The target is the CENTRORADIALIS-like protein of Arabidopsis thaliana.

Target sequence: MARISSDPLMVGRVIGDVVDNCLQAVKMTVTYNSDKQVYNGHELFPSVVTYKPKVEVHGGDMRSFFTLVMTDPDVPGPSDPYLREHLHWIVTDIPGTTDVSFGKEIIGYEMPRPNIGIHRFVYLLFKQTRRGSVVSVPSYRDQFNTREFAHENDLGLPVAAVFFNCQRETAARRR

Starting binder sequence: MSEKMRRMIERLLEKALREKGMDPESAERIVDLLEEFIEKFEGEDVEEDFSDFVWMLDNALDKGPEQFKRALEFFEKWLNQ

Predicted starting complex, target first:
């Protein structure tokens, strides 16, 4: 019998559905509303995630630059995600040991608005080869392909990841 | 200091002083930190690293004076470690 993984990125299928692996070489923290730090599998209301969070990079040095991607692989819904993925945010050129406010926002933060089922909202951090190395910018948010974006920009595998779960606010509150 | 590096400093200062209305004390601090960088790495090929620092300051300047002060503090800490 093969060993059962306890890695929440494997269990949550972020590894598999979005990326091939995560190196977990850097610590990234994502905090909504100044006090709600995201943990893997955390369920958050749309109203909690309306505005962009603070995203901190704990690692690298100033000579290292990072790209943040936020994506939803469960569009239009998790049972039949034929529009996978929907791109929610891209910030490039984030210096190590800083946060997203030091980077360049390429694709603006779009609040989660899931309509069908519970969606995963995935934050991925990639190490850039150099400042300004992300040159292939998506024109659309729909049918975004994280693997292809990473390949086109020589980003390799993500060095950090975290995801939360979110569903339509009226459905979540009726529980 | 190379001619390219001098032009980068001049453009940053012009933006900061004339376009963004930066106070002279902050402008002098920019020069002091960039000169400290050049002196600390004298004799090394650091033009790309210098360009990255200037870029970070310039990017922060576009975001406002508070973010620019944060970027300067980060750069200063990095230089003094």
């Amino acid at each position: 019998m093969a060993r059962i993984s306890s890695d929440p990125l494997m269990v949550g299928r972020v590894i598999g559905d979005v990326v091939d692996n995560c190196l977990q070489a850097v610590k990234m923290t994502v905090t909504y509303n100044s006090d709600k730090q995201v943990y893997n599998g955390h369920e958050l209301f749309p109203s909690v995630v309306t505005y962009k969070p603070k995203v901190e990079v704990h690692g690298g040095d100033m000579r290292s630059f990072f790209t943040l991607v936020m994506t939803d692989p469960d569009v239009p819904g998790p049972s039949d995600p034929y529009l996978r993925e929907h791109l929610h945010w891209i910030v490039t050129d984030i210096p190590g040991t800083t946060d997203v406010s030091f980077g360049k926002e390429i694709i603006g933060y779009e609040m989660p608005r899931p309509n069908i089922g519970i969606h995963r909202f995935v934050y991925l951090l990639f190490k850039q080869t150099r400042r300004g190395s992300v040159v292939s910018v998506p024109s659309y948010r729909d049918q975004f392909n994280t693997r292809e974006f990473a390949h086109e920009n020589d980003l390799g595998l993500p060095v950090a990841a975290v995801f939360f779960n979110c569903q339509r606010e009226t459905a979540a509150r009726r529980r | 200091m190379s001619e390219k590096m001098r032009r980068m400093i001049e453009r940053l200062l012009e933006k900061a002083l004339r376009e963004k209305g930066m106070d002279p004390e902050s402008a002098e601090r920019i020069v002091d930190l960039l000169e400290e960088f050049i002196e600390k790495f004298e004799g090394e090929d650091v033009e790309e690293d210098f360009s990255d620092f200037v870029w970070m300051l310039d990017n922060a300047l576009d975001k406002g004076p508070e973010q620019f002060k944060r970027a300067l503090e980060f750069f200063e800490k990095w230089l003094n470690q």

Every structure and every effect on binding described here is a computed prediction, not a measurement.

What happens with R70P and F74L in the binder's fourth helix? Arg70 forms a salt bridge with the target's Asp99 and contacts Ser101 and Phe102, while Phe74 rests on the target's Met62, Thr98 and Phe102.

Result: The predicted effect is strongly negative, and no reliable pose emerges. Proline may disrupt the helix while removing the salt bridge, though leucine's share is unknown.

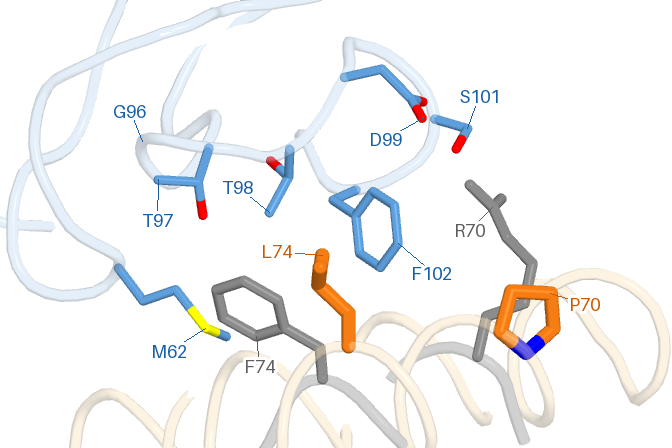
R70P and F74L near target Met62, Asp99 and Phe102, with old side chains gray, new ones orange and target residues blue. Dashes in these pictures mark polar contacts in a single prediction; some don't hold up in repeat predictions, and the text doesn't count them.

How do S51E and F53M fare in the third helix? Ser51 hydrogen-bonds to target Arg131, and Phe53 lies against target Met62.

Result: The predicted effect is positive, and this candidate becomes the baseline. Glu51 only grazes Arg131 and Met53 has no stable contact, but binder Met56 and Phe74 now reach target Pro95. Subtle repacking may be responsible.

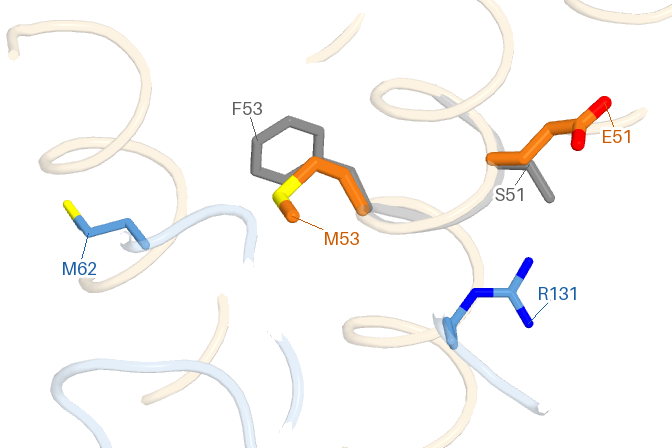
S51E and F53M beside target Met62 and Arg131.

What about F41P with D52T? Phe41, in the second helix, brushes target Arg63. Asp52, in the third, packs against target Phe65 and Arg131, forming a salt bridge with the latter.

Result: A large negative effect is predicted. Pro41 makes no lasting contact, and Thr52 touches Met62 and Phe65 but loses Arg131. That loss, or helix strain from proline, could explain it.

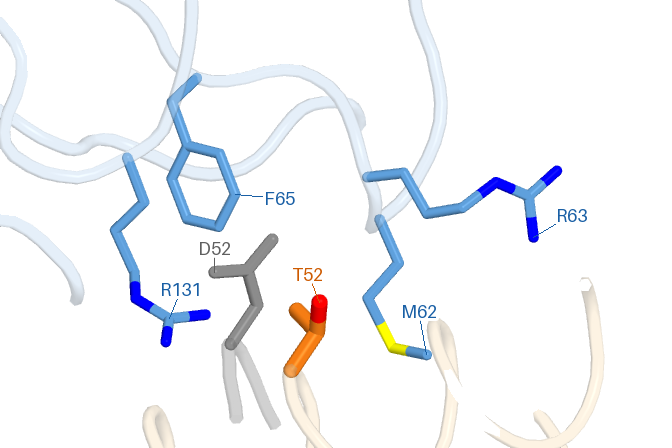
D52T among target Met62, Arg63, Phe65 and Arg131.

Suppose the substitutions are D52W and F74H. Asp52 pairs with target Arg131, and Phe74 covers target Met62, Pro95 and Thr98. What follows?

Result: The predicted effect is sharply negative, with no dependable pose. Tryptophan may crowd its site, and polar histidine may suit a largely hydrophobic patch poorly.

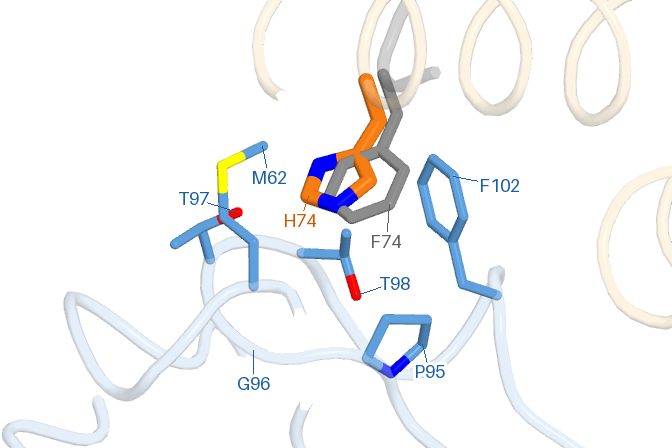
F74H, laid onto the earlier design's pose, near target Met62, Pro95 and Thr98.

What do two arginines, N59R and Q81R, bring? Asn59 hydrogen-bonds to the target backbone at Phe102 and Gly103, and the terminal Gln81 touches target Met62.

Result: The prediction is strongly negative. Arg59 keeps the Gly103 bond but loses Phe102 and lies against target Lys104, perhaps an unfavorable meeting of like charges. Arg81 only skims target Gly60 and Asp61.

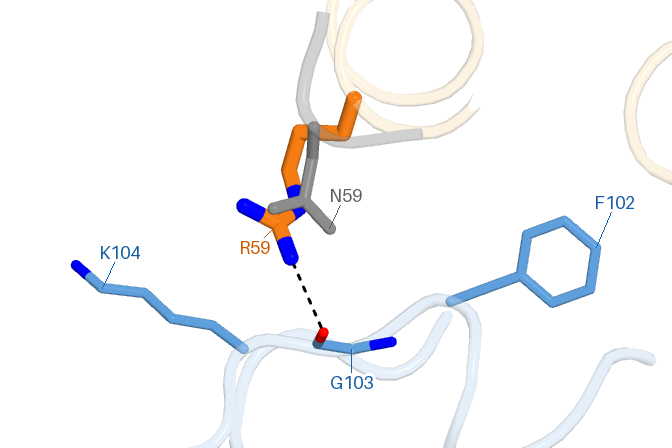
N59R beside target Phe102, Gly103 and Lys104.

Where do K63R and A71E lead? Lys63 hydrogen-bonds to the target backbone at Ser101 and Gly103, while Ala71 lightly touches target Phe102.

Result: The predicted effect is heavily negative, and the pose is uncertain. Arginine may not reproduce lysine's bonding geometry, or glutamate may put a charge too near the aromatic ring.

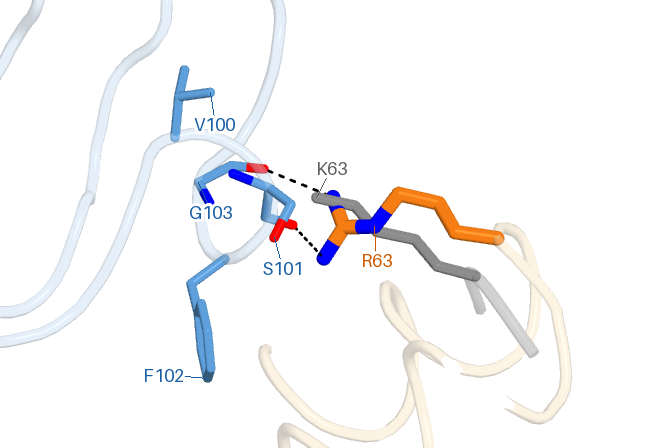
K63R near target Ser101, Phe102 and Gly103.

How does the third helix respond to F50L and D52H? Phe50 has no regular target contact, and Asp52 sits against target Phe65 and Arg131.

Result: A large negative effect is computed. Leu50 stays off the target. His52 hydrogen-bonds to Arg131 and adds Met62 and Arg63, yet binder Asn59 loses both backbone bonds. The larger ring may shift the helix, so extra local contacts need not help.

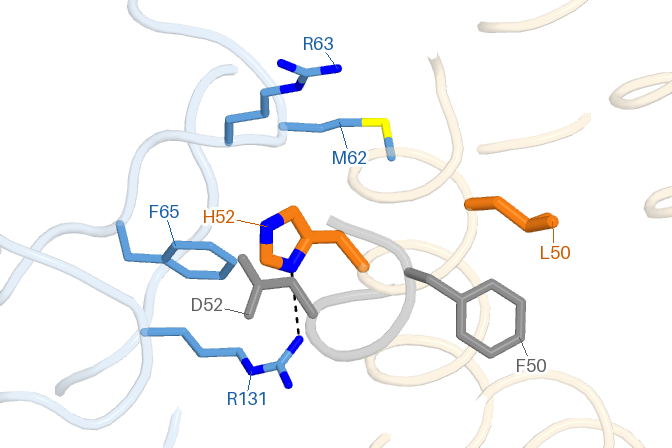
D52H and F50L with target Met62, Arg63, Phe65 and Arg131.

What comes of N59S and W78E? Asn59 bonds to the target backbone, and Trp78, in the fourth helix, lies on target Met62 and Arg63.

Result: The predicted effect is strongly negative. Ser59 loses contact, probably being too short. Glu78 keeps Met62 and hydrogen-bonds to target Thr97, but gives up Arg63 and tryptophan's broad surface.

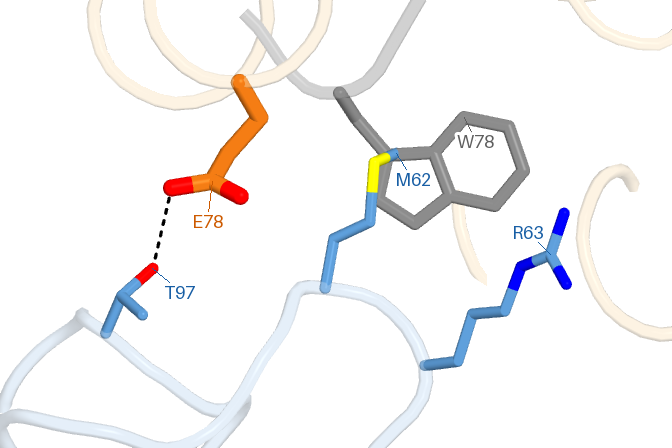
W78E near target Met62, Arg63 and Thr97.

And if the pair is D52N and F74I? Asp52 holds the salt bridge to target Arg131, and Phe74 meets target Met62, Pro95 and Thr98.

Result: The predicted effect is positive, and both substitutions enter the baseline. Asn52 keeps Phe65 and hydrogen-bonds to Arg131, while Ile74 contacts Met62 and Phe102. Binder Phe37, Phe41 and Glu44 now engage target Arg63, although Asn59 loses its Gly103 bond. Position 52 apparently depends more on aspartate's shape than on its charge.

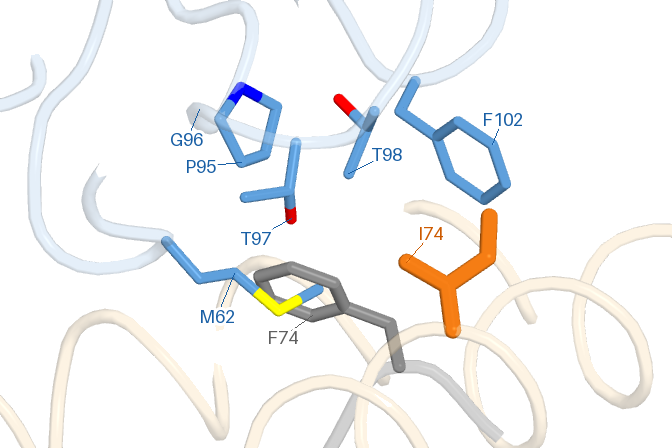
F74I beside target Met62, Pro95, Thr98 and Phe102.

Do R7E and L57F matter? Neither Arg7, in the first helix, nor Leu57, in the third, consistently touches the target.

Result: The predicted effect is neutral, and the baseline stays. Both replacements also remain off the interface, which probably explains the tolerance.

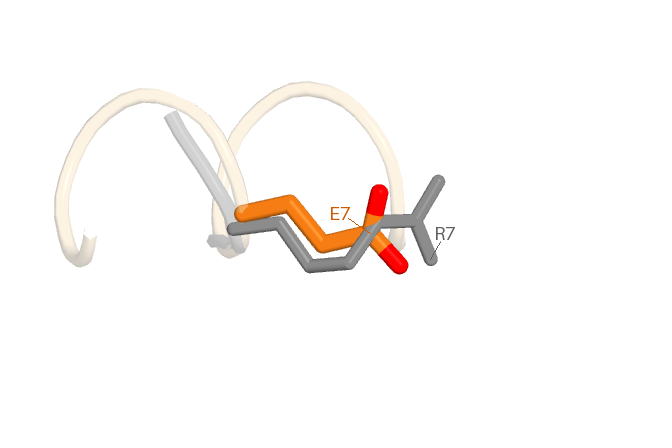
R7E, with no target residue close enough to draw.

What of the loop substitutions M22I and D45Q? Neither Met22 nor Asp45 has a stable target contact.

Result: Predicted binding is essentially unchanged, so neither is kept. The new residues make no steady contact either. Binder Glu48 loses its salt bridge to target Arg130, suggesting that this pairing is dispensable.

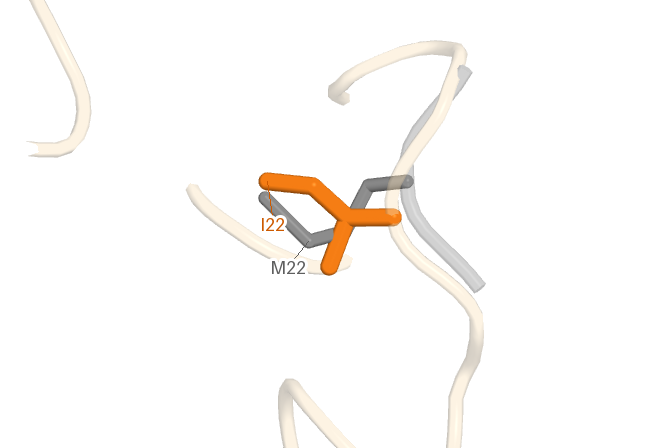
M22I, with no target residue near enough to show.

How do D49Y and Q67V play out? Asp49 forms a salt bridge with target Arg63. Gln67 hydrogen-bonds to target Ser101, including its backbone, and touches Phe102.

Result: The predicted effect is strongly negative. Tyr49 and Val67 still pack against Arg63 and Phe102 respectively, but their predecessors' polar bonds vanish, as does binder Glu44's salt bridge. Packing alone seems a poor replacement.

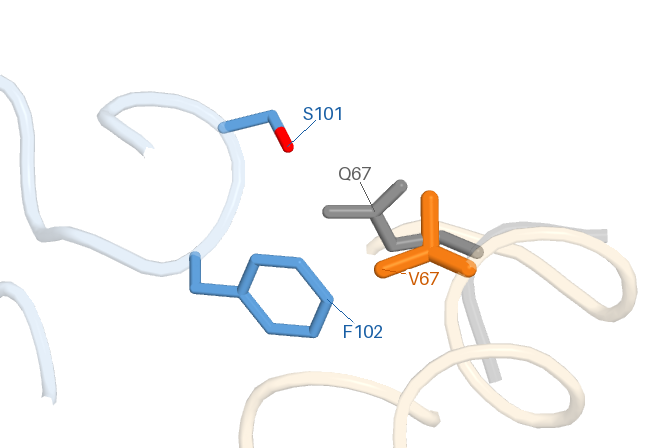
Q67V beside target Ser101 and Phe102.

What happens with W55D and M56Y in the third helix? Trp55 spans target Phe65, Asp93 and Arg131, and Met56 contacts target Met62 and Pro95.

Result: The predicted effect is negative. Asp55 gains a salt bridge to Arg131 but loses Phe65 and Asp93, while Tyr56 adds Thr98 and Phe102. Binder Asn52 and Asn59 lose hydrogen bonds. The gains probably cannot offset those bonds and the missing ring.

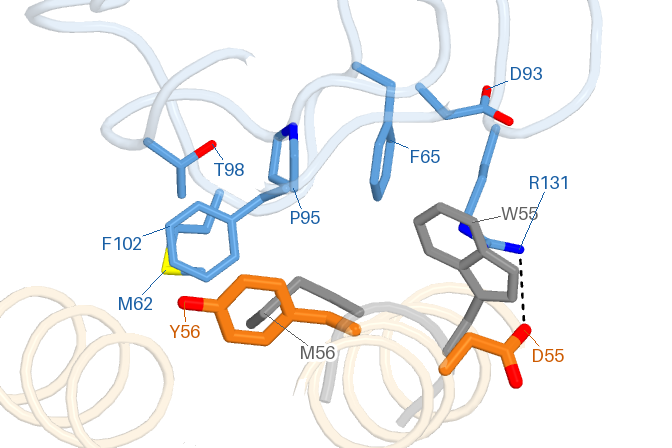
W55D and M56Y among target Met62, Phe65, Asp93, Pro95 and Arg131.

What about D32R with Q67L? Asp32, in the second helix, is off the interface, whereas Gln67 hydrogen-bonds to target Ser101.

Result: Again the prediction is negative, by a wide margin. Arg32 remains out of contact, and Leu67 touches Ser101 and Phe102 without hydrogen bonding. Together with the valine candidate, this suggests that glutamine's amide matters.

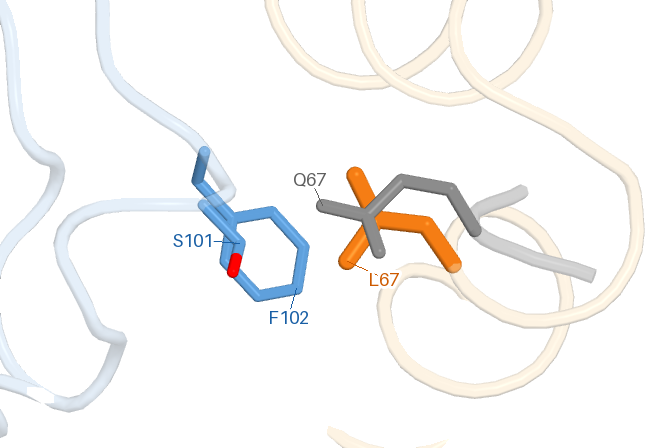
Q67L next to target Ser101 and Phe102.

What if I30A accompanies I74F? Ile30, in the second helix, has no steady target contact, and Ile74 lies on target Met62 and Phe102.

Result: The predicted effect is neutral, and the baseline stands. Ala30 stays off the target. Phe74 adds Thr97 and Thr98, while binder Phe37, Phe41 and Glu44 release Arg63. Either hydrophobic residue seems to serve at 74, hinting that D52N drove the earlier gain.

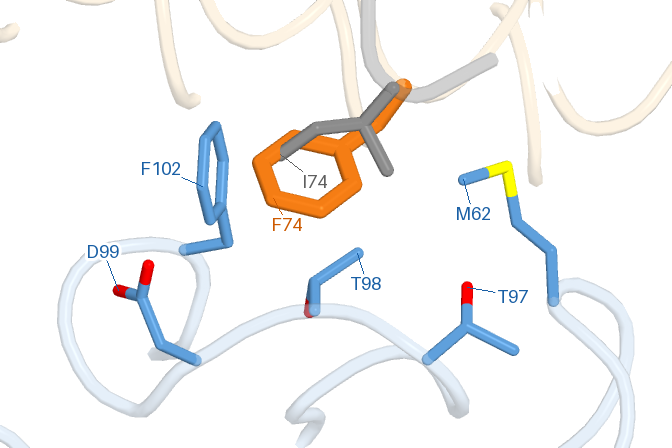
I74F near target Met62, Thr97, Thr98 and Phe102.

How do M53F and R70L compare with the baseline? Met53 now contacts target Met62 and Arg63. Arg70 pairs with target Asp99 and touches Phe102, though it lies near the like-charged target Lys54.

Result: A large negative effect is predicted. Phe53 keeps only Met62, Leu70 keeps only Phe102, and several binder contacts with Arg63 disappear. The lost Asp99 salt bridge is a plausible cause, but restoring Phe53 may contribute.

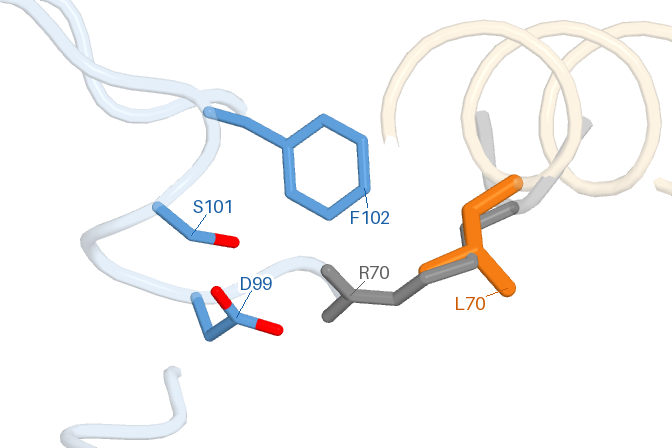
R70L beside target Asp99, Ser101 and Phe102.

What follows from E44L and K63E? Glu44, in a loop, forms a salt bridge with target Arg63, and the binder's Lys63 bonds to the target backbone at Ser101 and Gly103.

Result: The predicted effect is strongly negative, and neither new residue holds a contact. Glutamate cannot donate hydrogen bonds to backbone carbonyls. Since Glu44's bridge was also lost in a neutral candidate, K63E is the likelier cause.

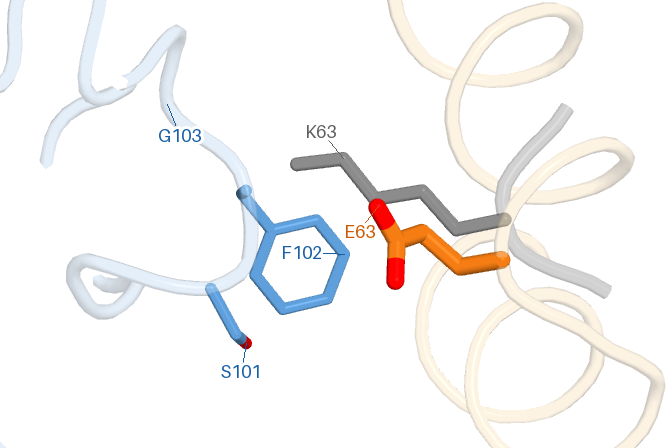
K63E near target Ser101, Phe102 and Gly103.

What do F37L and D49E do? Phe37, in the second helix, leans on target Arg63, with which Asp49 forms a salt bridge.

Result: The computed effect is strongly negative. Leu37 loses contact, and Glu49 keeps the bridge, but binder Glu44 and Glu48 lose theirs. The longer acid may displace neighbors, though the contacts do not fully explain so large a drop.

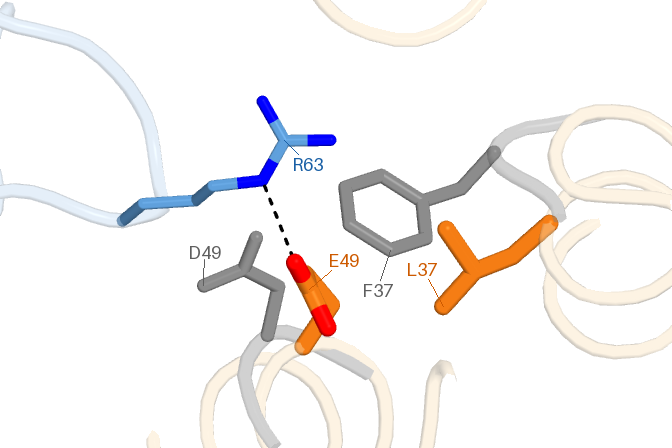
D49E and F37L around target Arg63.

The best design carries S51E, D52N, F53M and F74I. It is predicted to bind far better than the start, with a confidently modelled interface.

Final sequence: MSEKMRRMIERLLEKALREKGMDPESAERIVDLLEEFIEKFEGEDVEEDFENMVWMLDNALDKGPEQFKRALEIFEKWLNQ

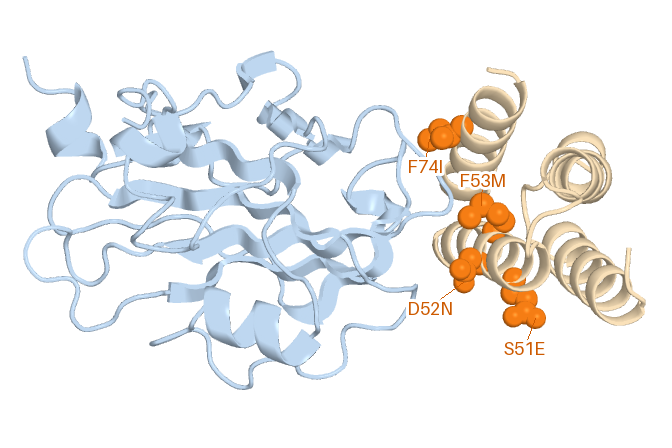
The whole final complex, with the target pale blue, the binder pale orange and side chains that differ from the start as orange spheres.

What does this target want? The predictions favor an interface carried by the binder's third and fourth helices. Hydrophobic Met53, Met56, Ile74 or Phe74, Phe75 and Trp78 gather around target Met62, while Trp55 covers target Phe65 and Arg131. A compact asparagine at 52 suits Arg131. Binder Asn59, Lys63 and Gln67 supply hydrogen bonds to target Ser101 through Gly103, Arg70 complements target Asp99, and Asp49 complements target Arg63.

Because substitutions came in pairs, individual roles remain inferences. Still, the predictions argue against helix prolines, bulky rings at 52, acids in place of the tryptophans, and hydrophobic replacements for the polar anchors. Even like-charge swaps at binder positions 49 and 63 call for caution.